Scientist: The target, an archease-like protein from Thalassiosirophycidae, is: MEPSSDKQQQRQITDEATPTQTTTNATTKINKQIQQSNPGVPPQGAQFEYLNHPADIILHSWGTDLPSSLCNIALCMFGYITSLESISTNEAESNEHGSHMVAEGHDMRSLVYSFLDEWLYNFHAFDFVANAITIEEINLDKWTVVSSGKGEVMDISRHPQGMEVKAITYSGMRIDEKEGRVDIYVVVDI

The starting nanobody, numbered sequentially rather than by an antibody scheme, is: QVQLQESGGGLVQAGGSLRLSCAASGNTSFIVEVGWYRQAPGKERELVASITSGGSTNYADSVKGRFTISRDNAKNTVYLQMNSLKPEDTAVYYCAAFALEPVDPSSPDFLPKDYWGQGTQVTVSS

A model of the two together, with the target as the first chain:
């Protein structure tokens, strides 16, 4: 899984605009398990959690850097929809529905919004659930993220149904960046 | 409104222990995270430890293995157990609560709200 050809062309284009440190890609996967956590319960060792709130649910992820926390916030969202530990990797479905997800914003909050919204829209359109997310490229001068995911199309006969996620919201969105730790909080409409 | 009351500070010899308490009152249902911060004279306020409503914790490197944050939901109280105290732990310790509160009763939007206690002095003598 090496996006070197696409990344090499993108580097040539972006390097002319601004000398920006391209963040390395990050990949996070939640392995399938025979005994699995229910939807809305983080798998053991996951770097995300669900914070109960009177009106809605808060997705909270963390990581050592922004790319890793982005992987985790997407997995957090999918883990509310179904059990991530029930998801297998289907290569054909992943190639068809989980490749080359492009998100664009104009600041950090809109970038995180767009990233999650692209994955949510993809789920609404194709029922594709990722249990592994890769950040292929992130550019904080242009506010773009390119990502991909591995997983399969959700099937109610094989995957437990969690709650519906209707929309990503800006209300209450919080991104805390400090050395060695990035936390993301997103309120989703359910 | 949320009000925070710290207690448990004081003077202790190096190597000793203290337990700080942060009791929250008022409209606490929107609190998503509580943290302990400290500020020594002439220094910036820094995070010591935090705990979310989901139970995840975060610690400053300087206190890992010595301090433990915990929560008693029935009492709306967060604790900081401080063991193996050093003179460099001397500071005013502040409790902070971070909430997402409705903009108004009819709004679907939330605003971040920060609440701070008055602080409690911890002094560690050699």
């Amino acid at each position: 899984m090496e996006p070197s050809s696409d990344k090499q062309q993108q580097r040539q284009i972006t390097d002319e605009a601004t000398p920006t440190q391209t963040t390395t890609n990050a990949t996070t996967k939640i392995n399938k398990q025979i005994q699995q956590s229910n939807p809305g319960v983080p798998p053991q060792g996951a770097q995300f959690e669900y914070l109960n709130h009177p009106a809605d649910i808060i997705l909270h992820s963390w990581g050592t850097d922004l790319p890793s926390s982005l992987c985790n916030i997407a997995l957090c969202m999918f883990g509310y929809i179904t059990s991530l530990e029930s998801i297998s990797t289907n290569e054909a479905e992943s190639n068809e529905h989980g490749s080359h997800m492009v998100a664009e914003g104009h600041d950090m909050r809109s970038l995180v919004y767009s990233f999650l919204d692209e994955w949510l829209y993809n789920f609404h359109a194709f029922d594709f659930v990722a249990n592994a997310i890769t950040i292929e490229e992130i550019n904080l001068d242009k506010w773009t993220v390119v990502s991909s995911g591995k997983g399969e199309v959700m099937d109610i006969s094989r995957h437990p149904q969690g709650m519906e996620v209707k929309a990503i919201t800006y209300s209450g969105m919080r991104i805390d960046e400090k050395e060695g730790r990035v936390d993301i909080y997103v309120v989703v409409d359910i | 409104q949320v009000q925070l009351q710290e207690s448990g500070g004081g003077l202790v010899q190096a190597g000793g222990s203290l337990r700080l308490s942060c009791a929250a009152s008022g409209n606490t249902s929107f609190i998503v995270e509580v943290g302990w911060y400290r500020q020594a004279p002439g220094k910036e306020r820094e995070l010591v430890a935090s705990i979310t409503s989901g139970g995840s914790t975060n610690y400053a490197d300087s206190v890992k293995g010595r301090f433990t944050i915990s929560r008693d939901n029935a009492k709306n109280t967060v604790y900081l157990q401080m063991n193996s105290l050093k003179p460099e732990d001397t500071a005013v310790y502040y409790c902070a609560a971070f909430a997402l509160e409705p903009v108004d009763p009819s709004s679907p939007d939330f605003l971040p709200k920060d609440y701070w206690g008055q602080g409690t002095q911890v002094t560690v003598s050699s």

Where does it sit?

Colleague: Mostly on strands carrying target E49, H53, I58, R174, Y185 and V187, and on loops around P54 and G172. All structures and binding changes here are computed by a structure prediction model, not measured.

Scientist: The first trial is S53H+S56H+L100M. In CDR2, S53 grazes target L51 and N52, while S56 hydrogen-bonds to target E49 and touches W62. In CDR3, L100 lies against target I58 and G172, its backbone bonded to target H53.

Colleague: The modelled interface deteriorates. The histidines contact target N52 and W62, and methionine reaches Y185, but the pose shifts. Both hydrogen bonds go, as does binder E33's salt bridge to target R174, which probably outweighs the added packing.

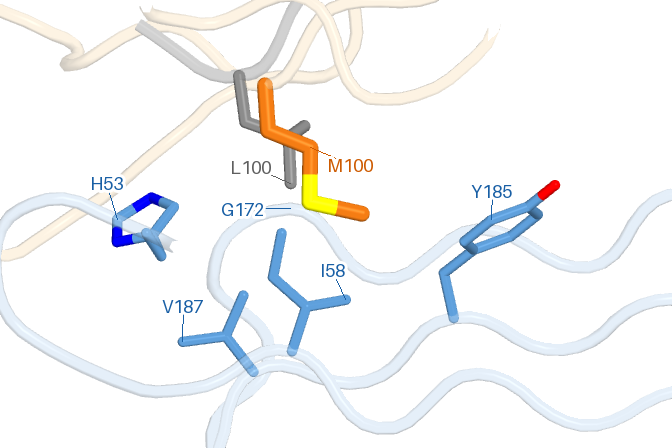
L100M near target H53, I58 and Y185, with the old side chain gray, the new orange and target residues blue. In every panel, a dashed line is a polar contact in that particular model; some don't hold up in repeat predictions, and the text doesn't count them.

Scientist: Back on the starting design, what about T52L+L100F? CDR2's T52 hydrogen-bonds to target E49, and L100 rests on target I58 and G172.

Colleague: That is a far poorer predicted binder, with no reliable pose. Leucine cannot hydrogen-bond to the carboxylate, a plausible cause, though the mutations aren't separated.

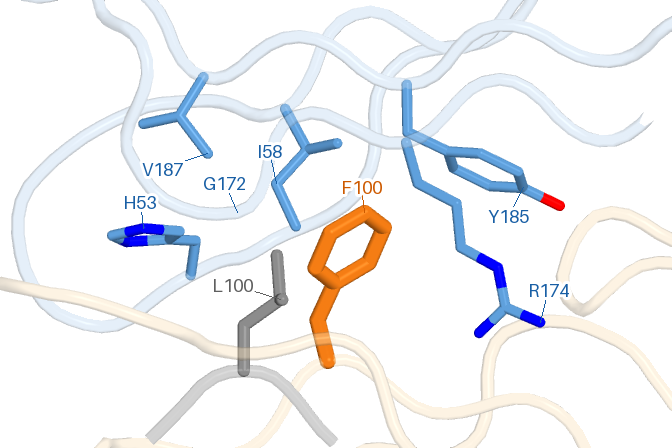
L100F among target H53, I58, Y185 and V187.

Scientist: And S56N+D109H? S56 bonds to target E49, while CDR3's D109 only brushes target S171.

Colleague: Predicted affinity decreases. Histidine stays peripheral, and asparagine bonds to target R181 instead of E49, perhaps an unfavorable trade.

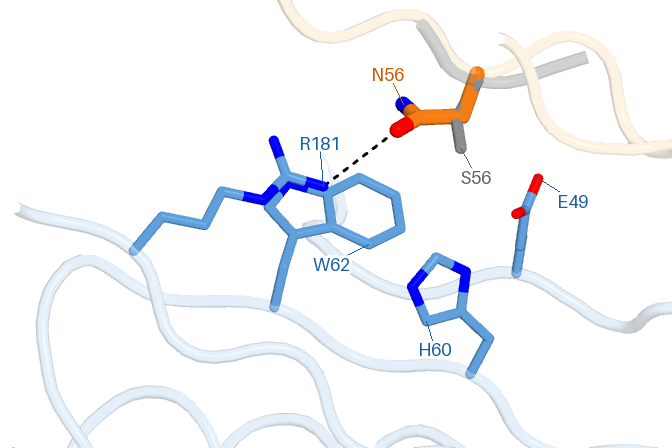
S56N beside target E49, W62 and R181.

Scientist: G55I adds bulk in CDR2, where glycine hardly meets target E49.

Colleague: The score is essentially unchanged. Isoleucine leans on E49 and bonds to it through the backbone, but binder S56 loses its own bond there, so the effects may cancel.

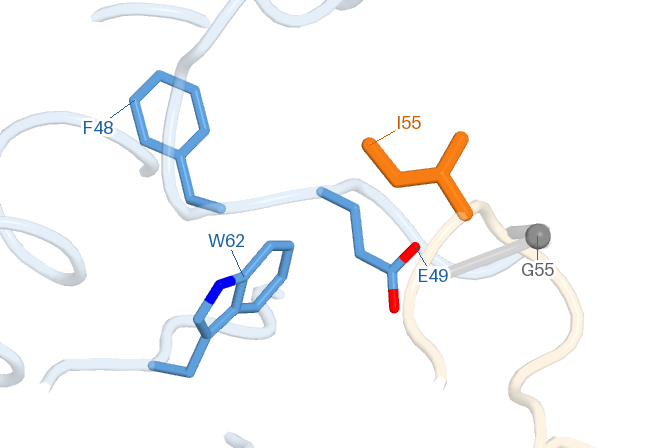
G55I near target F48, E49 and W62.

Scientist: What of S29T+N58G+L100M? CDR1's S29 skims target P54, CDR2's N58 lies against target R181, and L100 contacts target H53, I58 and G172.

Colleague: It is inferior by the score. Threonine settles on P54 and methionine keeps leucine's contacts, while glycine gives up R181. That loss may matter, although both methionine variants fare worse.

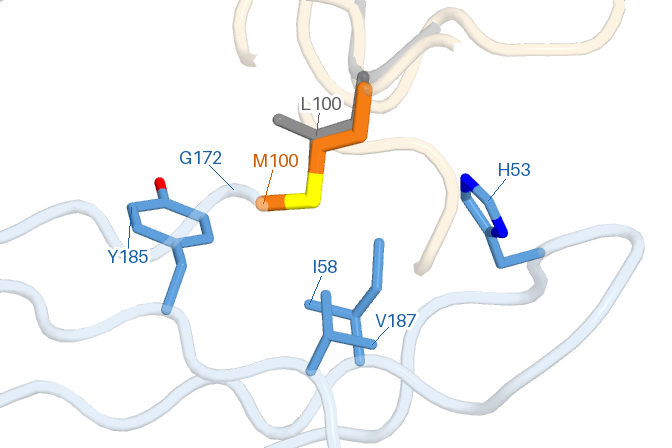
L100M near target H53, I58 and G172.

Scientist: Now F110L, in CDR3. The ring sits against target H53, A55 and V187.

Colleague: Predicted affinity increases, making this the running best. Leucine keeps H53 and V187 and gains a backbone hydrogen bond to target S171. It may let the loop settle closer while preserving hydrophobic contact.

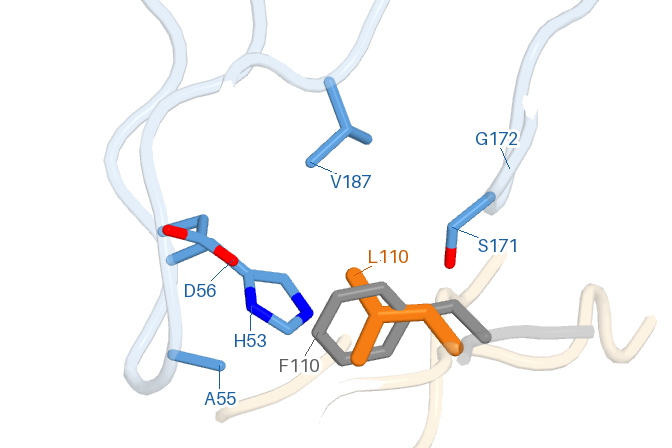
F110L among target H53, A55, S171 and V187.

Scientist: From there, G54Y+L110T? CDR2's G54 lightly touches target E49, Y50 and L51, and L110 covers target H53 and V187.

Colleague: The modelled interface deteriorates sharply, leaving no dependable pose. Tyrosine might crowd the strand, or threonine might be too small and polar for that patch.

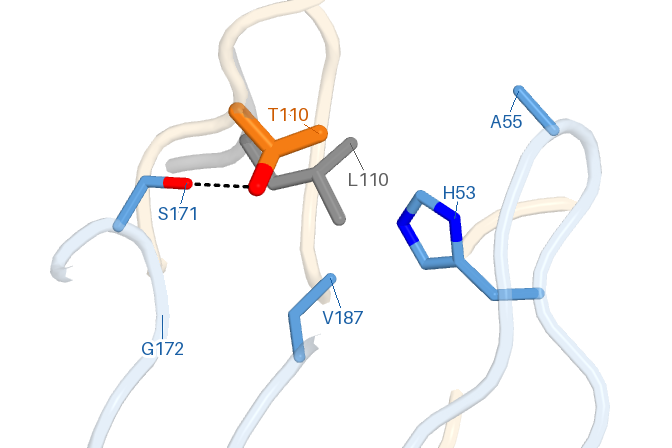
L110T near target H53, S171 and V187.

Scientist: How about T52S+S53E+L110K? T52 bonds to target E49, S53 grazes target L51 and N52, and L110 contacts target H53, S171 and V187.

Colleague: Predicted affinity decreases steeply, and the binder cannot be placed confidently. Charging a hydrophobic contact could be costly, as could adding an acid near E49, but no mutation is isolated.

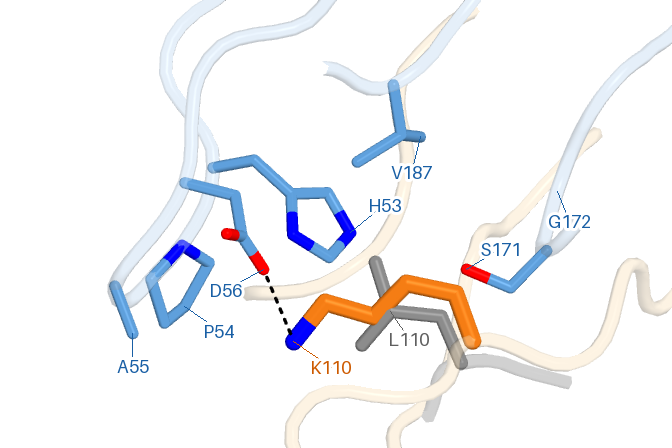
L110K near target H53, D56 and V187.

Scientist: S29M+G55H changes residues that scarcely reach target P54 and E49, respectively.

Colleague: The predicted binding stays about level, so the F110L design remains the running best. Both replacements make similarly faint contact, suggesting tolerant edge positions.

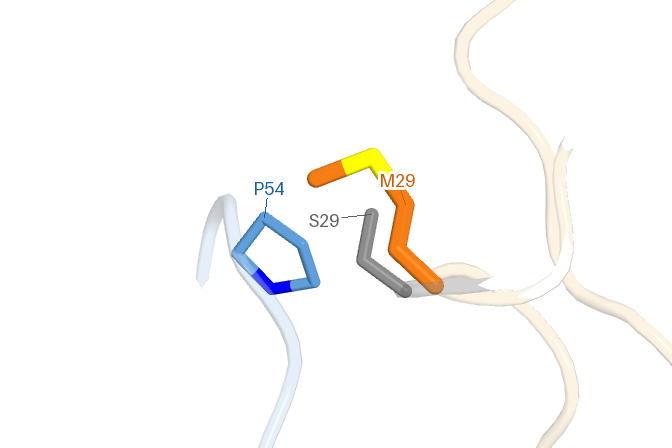
S29M beside target P54.

Scientist: Next is F30S+L110F+L111E. CDR1's F30 rests on target H53 and P54, L110 on target H53 and V187, and neighboring L111 has no stable contact.

Colleague: This is a better predicted binder and becomes the running best. The pose shifts, S30 only brushes H53, and E111 stays uninvolved. The restored F110 contacts target H53 and A55, keeps the S171 bond and adds a backbone-to-backbone bond with G172. Binder V32 and F98 reach target Y185 and binder P112 meets target G172, though E33 loses its salt bridge. Removing the CDR1 ring may let CDR3 seat differently, but credit belongs to the combination.

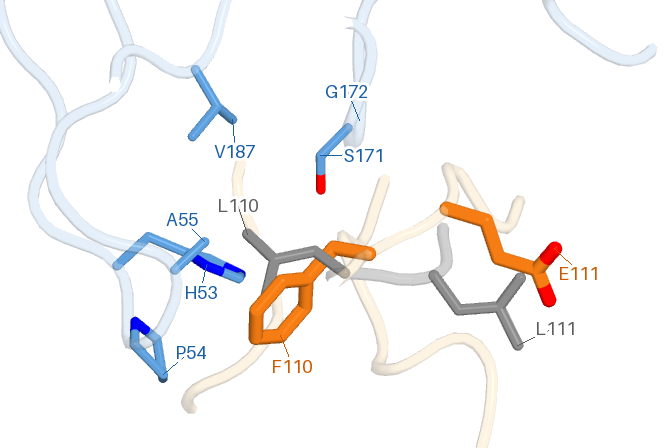
L110F+L111E near target H53, A55, S171 and G172.

Scientist: On that design, what does F98Q do? This CDR3 ring lies against target R174 and Y185.

Colleague: The modelled interface deteriorates. Glutamine finds no lasting contact, and the binder shifts toward target L51 and N52, with its V32 and E33 letting go of Y185. Nonpolar bulk at 98 probably steadies this region.

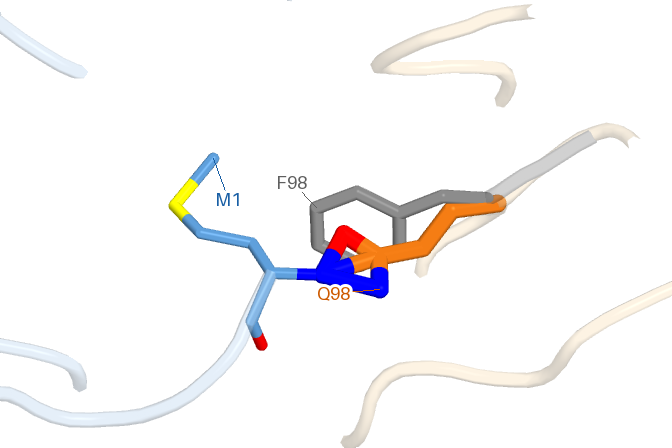
F98Q, with the old binder laid onto the new pose and target M1 drawn.

Scientist: And T52N+S56V, replacing both hydroxyls that bond to target E49?

Colleague: It is far inferior by the score, without a trustworthy pose. Valine has no side-chain donor and asparagine has a different reach, so the grip on E49 probably fails.

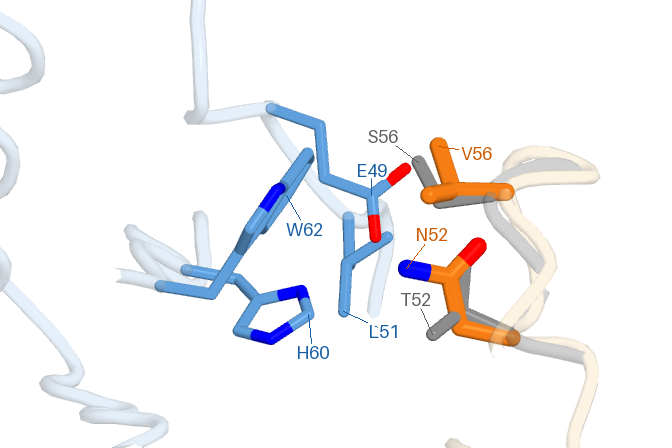
T52N+S56V laid onto the earlier design's pose, near target E49, L51 and W62.

Scientist: What about G54N+S56H? G54 skims target E49 and L51, and S56 bonds to E49.

Colleague: A poorer predicted binder results. Asparagine bonds to the backbone of target Y50, but histidine merely rests against E49 and W62. Losing serine's bond again seems the likeliest cost.

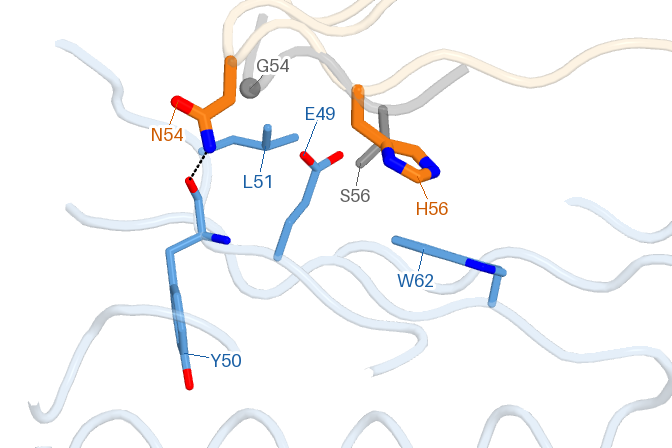
G54N+S56H near target E49, Y50 and W62.

Scientist: F110A removes the ring lying on target H53 and A55, at a residue also bonded to target S171 and G172.

Colleague: Predicted affinity decreases greatly. Of those contacts only the S171 bond survives, and elsewhere binder V32 and F98 leave target Y185 while S56 releases target E49. The hydrophobic bulk apparently supports the wider interface.

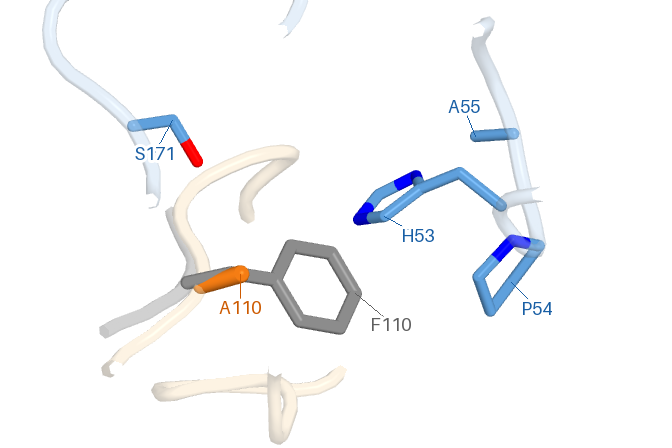
F110A near target H53, A55 and S171.

Scientist: Then T52V+D109E+P112L? T52 bonds to target E49, D109 brushes target S171, and CDR3's P112 lies against target G172 and R174.

Colleague: The modelled interface deteriorates badly, and no convincing pose emerges. Valine has threonine's shape without its hydroxyl, again implicating the E49 bond, although losing proline could also loosen CDR3.

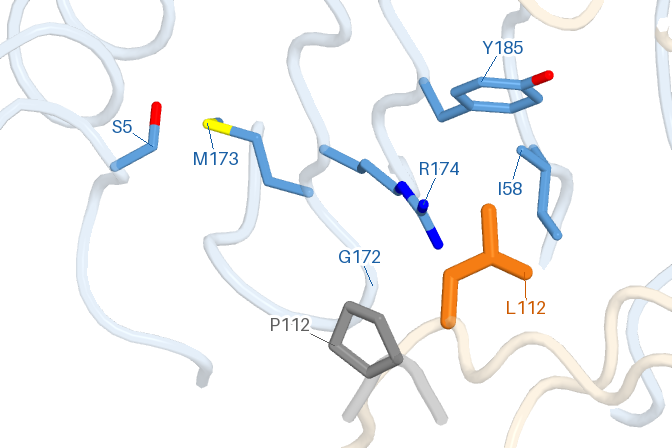
P112L near target G172, R174 and Y185.

Scientist: E33Q neutralizes the CDR1 glutamate that hydrogen-bonds to target Y185.

Colleague: That alone gives a much poorer predicted binder, with an uncertain pose. A carboxylate may accept tyrosine's hydrogen bond better than an amide, and its charge may suit nearby target R174.

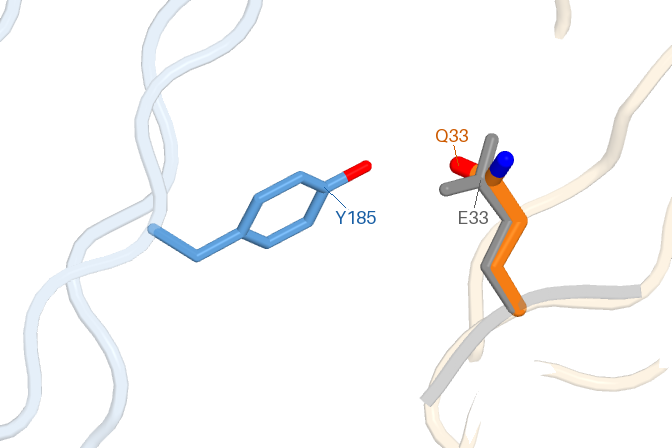
E33Q laid onto the earlier design's pose, beside target Y185.

Scientist: D114K reverses a CDR3 charge. The aspartate forms a salt bridge with target R174 but also sits near the like-charged target E2.

Colleague: Predicted affinity decreases markedly. Lysine holds no steady contact, the pose moves, and binder V32 and F98 lose target Y185. Attraction to R174 seems to matter more than repulsion from E2.

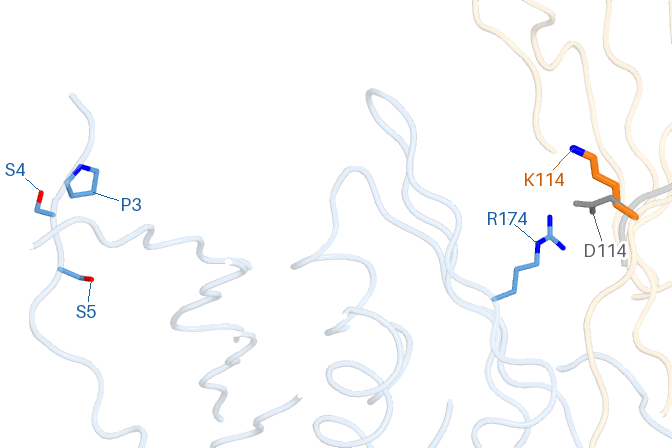
D114K near target P3, S4, S5 and R174.

Scientist: What about F98L+L100F? F98 contacts target R174 and Y185, while L100 touches target H53, I58 and G172, with a backbone bond to H53.

Colleague: It is superior by the score and becomes the running best. L98 retains Y185, while F100 keeps leucine's contacts and extends to target Y185 and V187. Binder V32 moves from Y185 to target L51. The ring probably fills this hydrophobic surface better, perhaps with room made by the smaller L98. Its success here also casts suspicion on T52L in the earlier pairing.

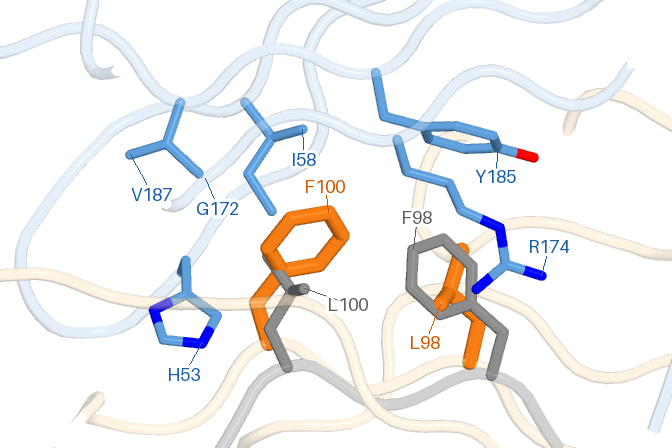
F98L+L100F among target H53, I58, Y185 and V187.

Scientist: Which design is best overall?

Colleague: That one, carrying F30S+F98L+L100F+L111E, with F110 as it began. It is a far better predicted binder than the start, with a confidently modelled interface: QVQLQESGGGLVQAGGSLRLSCAASGNTSSIVEVGWYRQAPGKERELVASITSGGSTNYADSVKGRFTISRDNAKNTVYLQMNSLKPEDTAVYYCAALAFEPVDPSSPDFEPKDYWGQGTQVTVSS

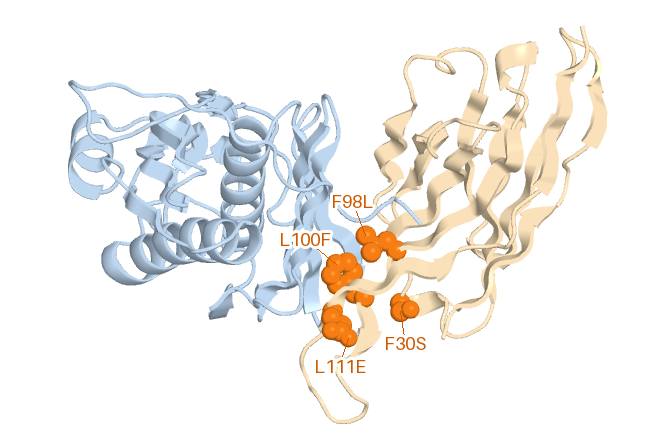
The whole final complex, target pale blue and binder pale orange, with side chains that differ from the start as orange spheres.

Scientist: So what does this target want from a binder?

Colleague: The predictions favor hydrophobic CDR3 side chains over target H53, A55, I58, Y185 and V187: leucine at binder 98 with phenylalanine at 100, and phenylalanine or, in an earlier design, leucine at 110. Backbone bonds to target H53, S171 and G172 accompany that packing.

Around it, they favor binder E33 for target Y185, D114 and P112 for target R174, N58 for target R181, and the hydroxyls of T52 and S56 for target E49. The case for binder 52, 56, 58 and 112 rests on combined mutations, so it is less certain.

Binder 29 and 55 look tolerant, and 30 need not be aromatic. The predictions argue against removing either acid, disturbing the E49 hydroxyls, making 98 polar, or putting a small, polar or charged residue at 110.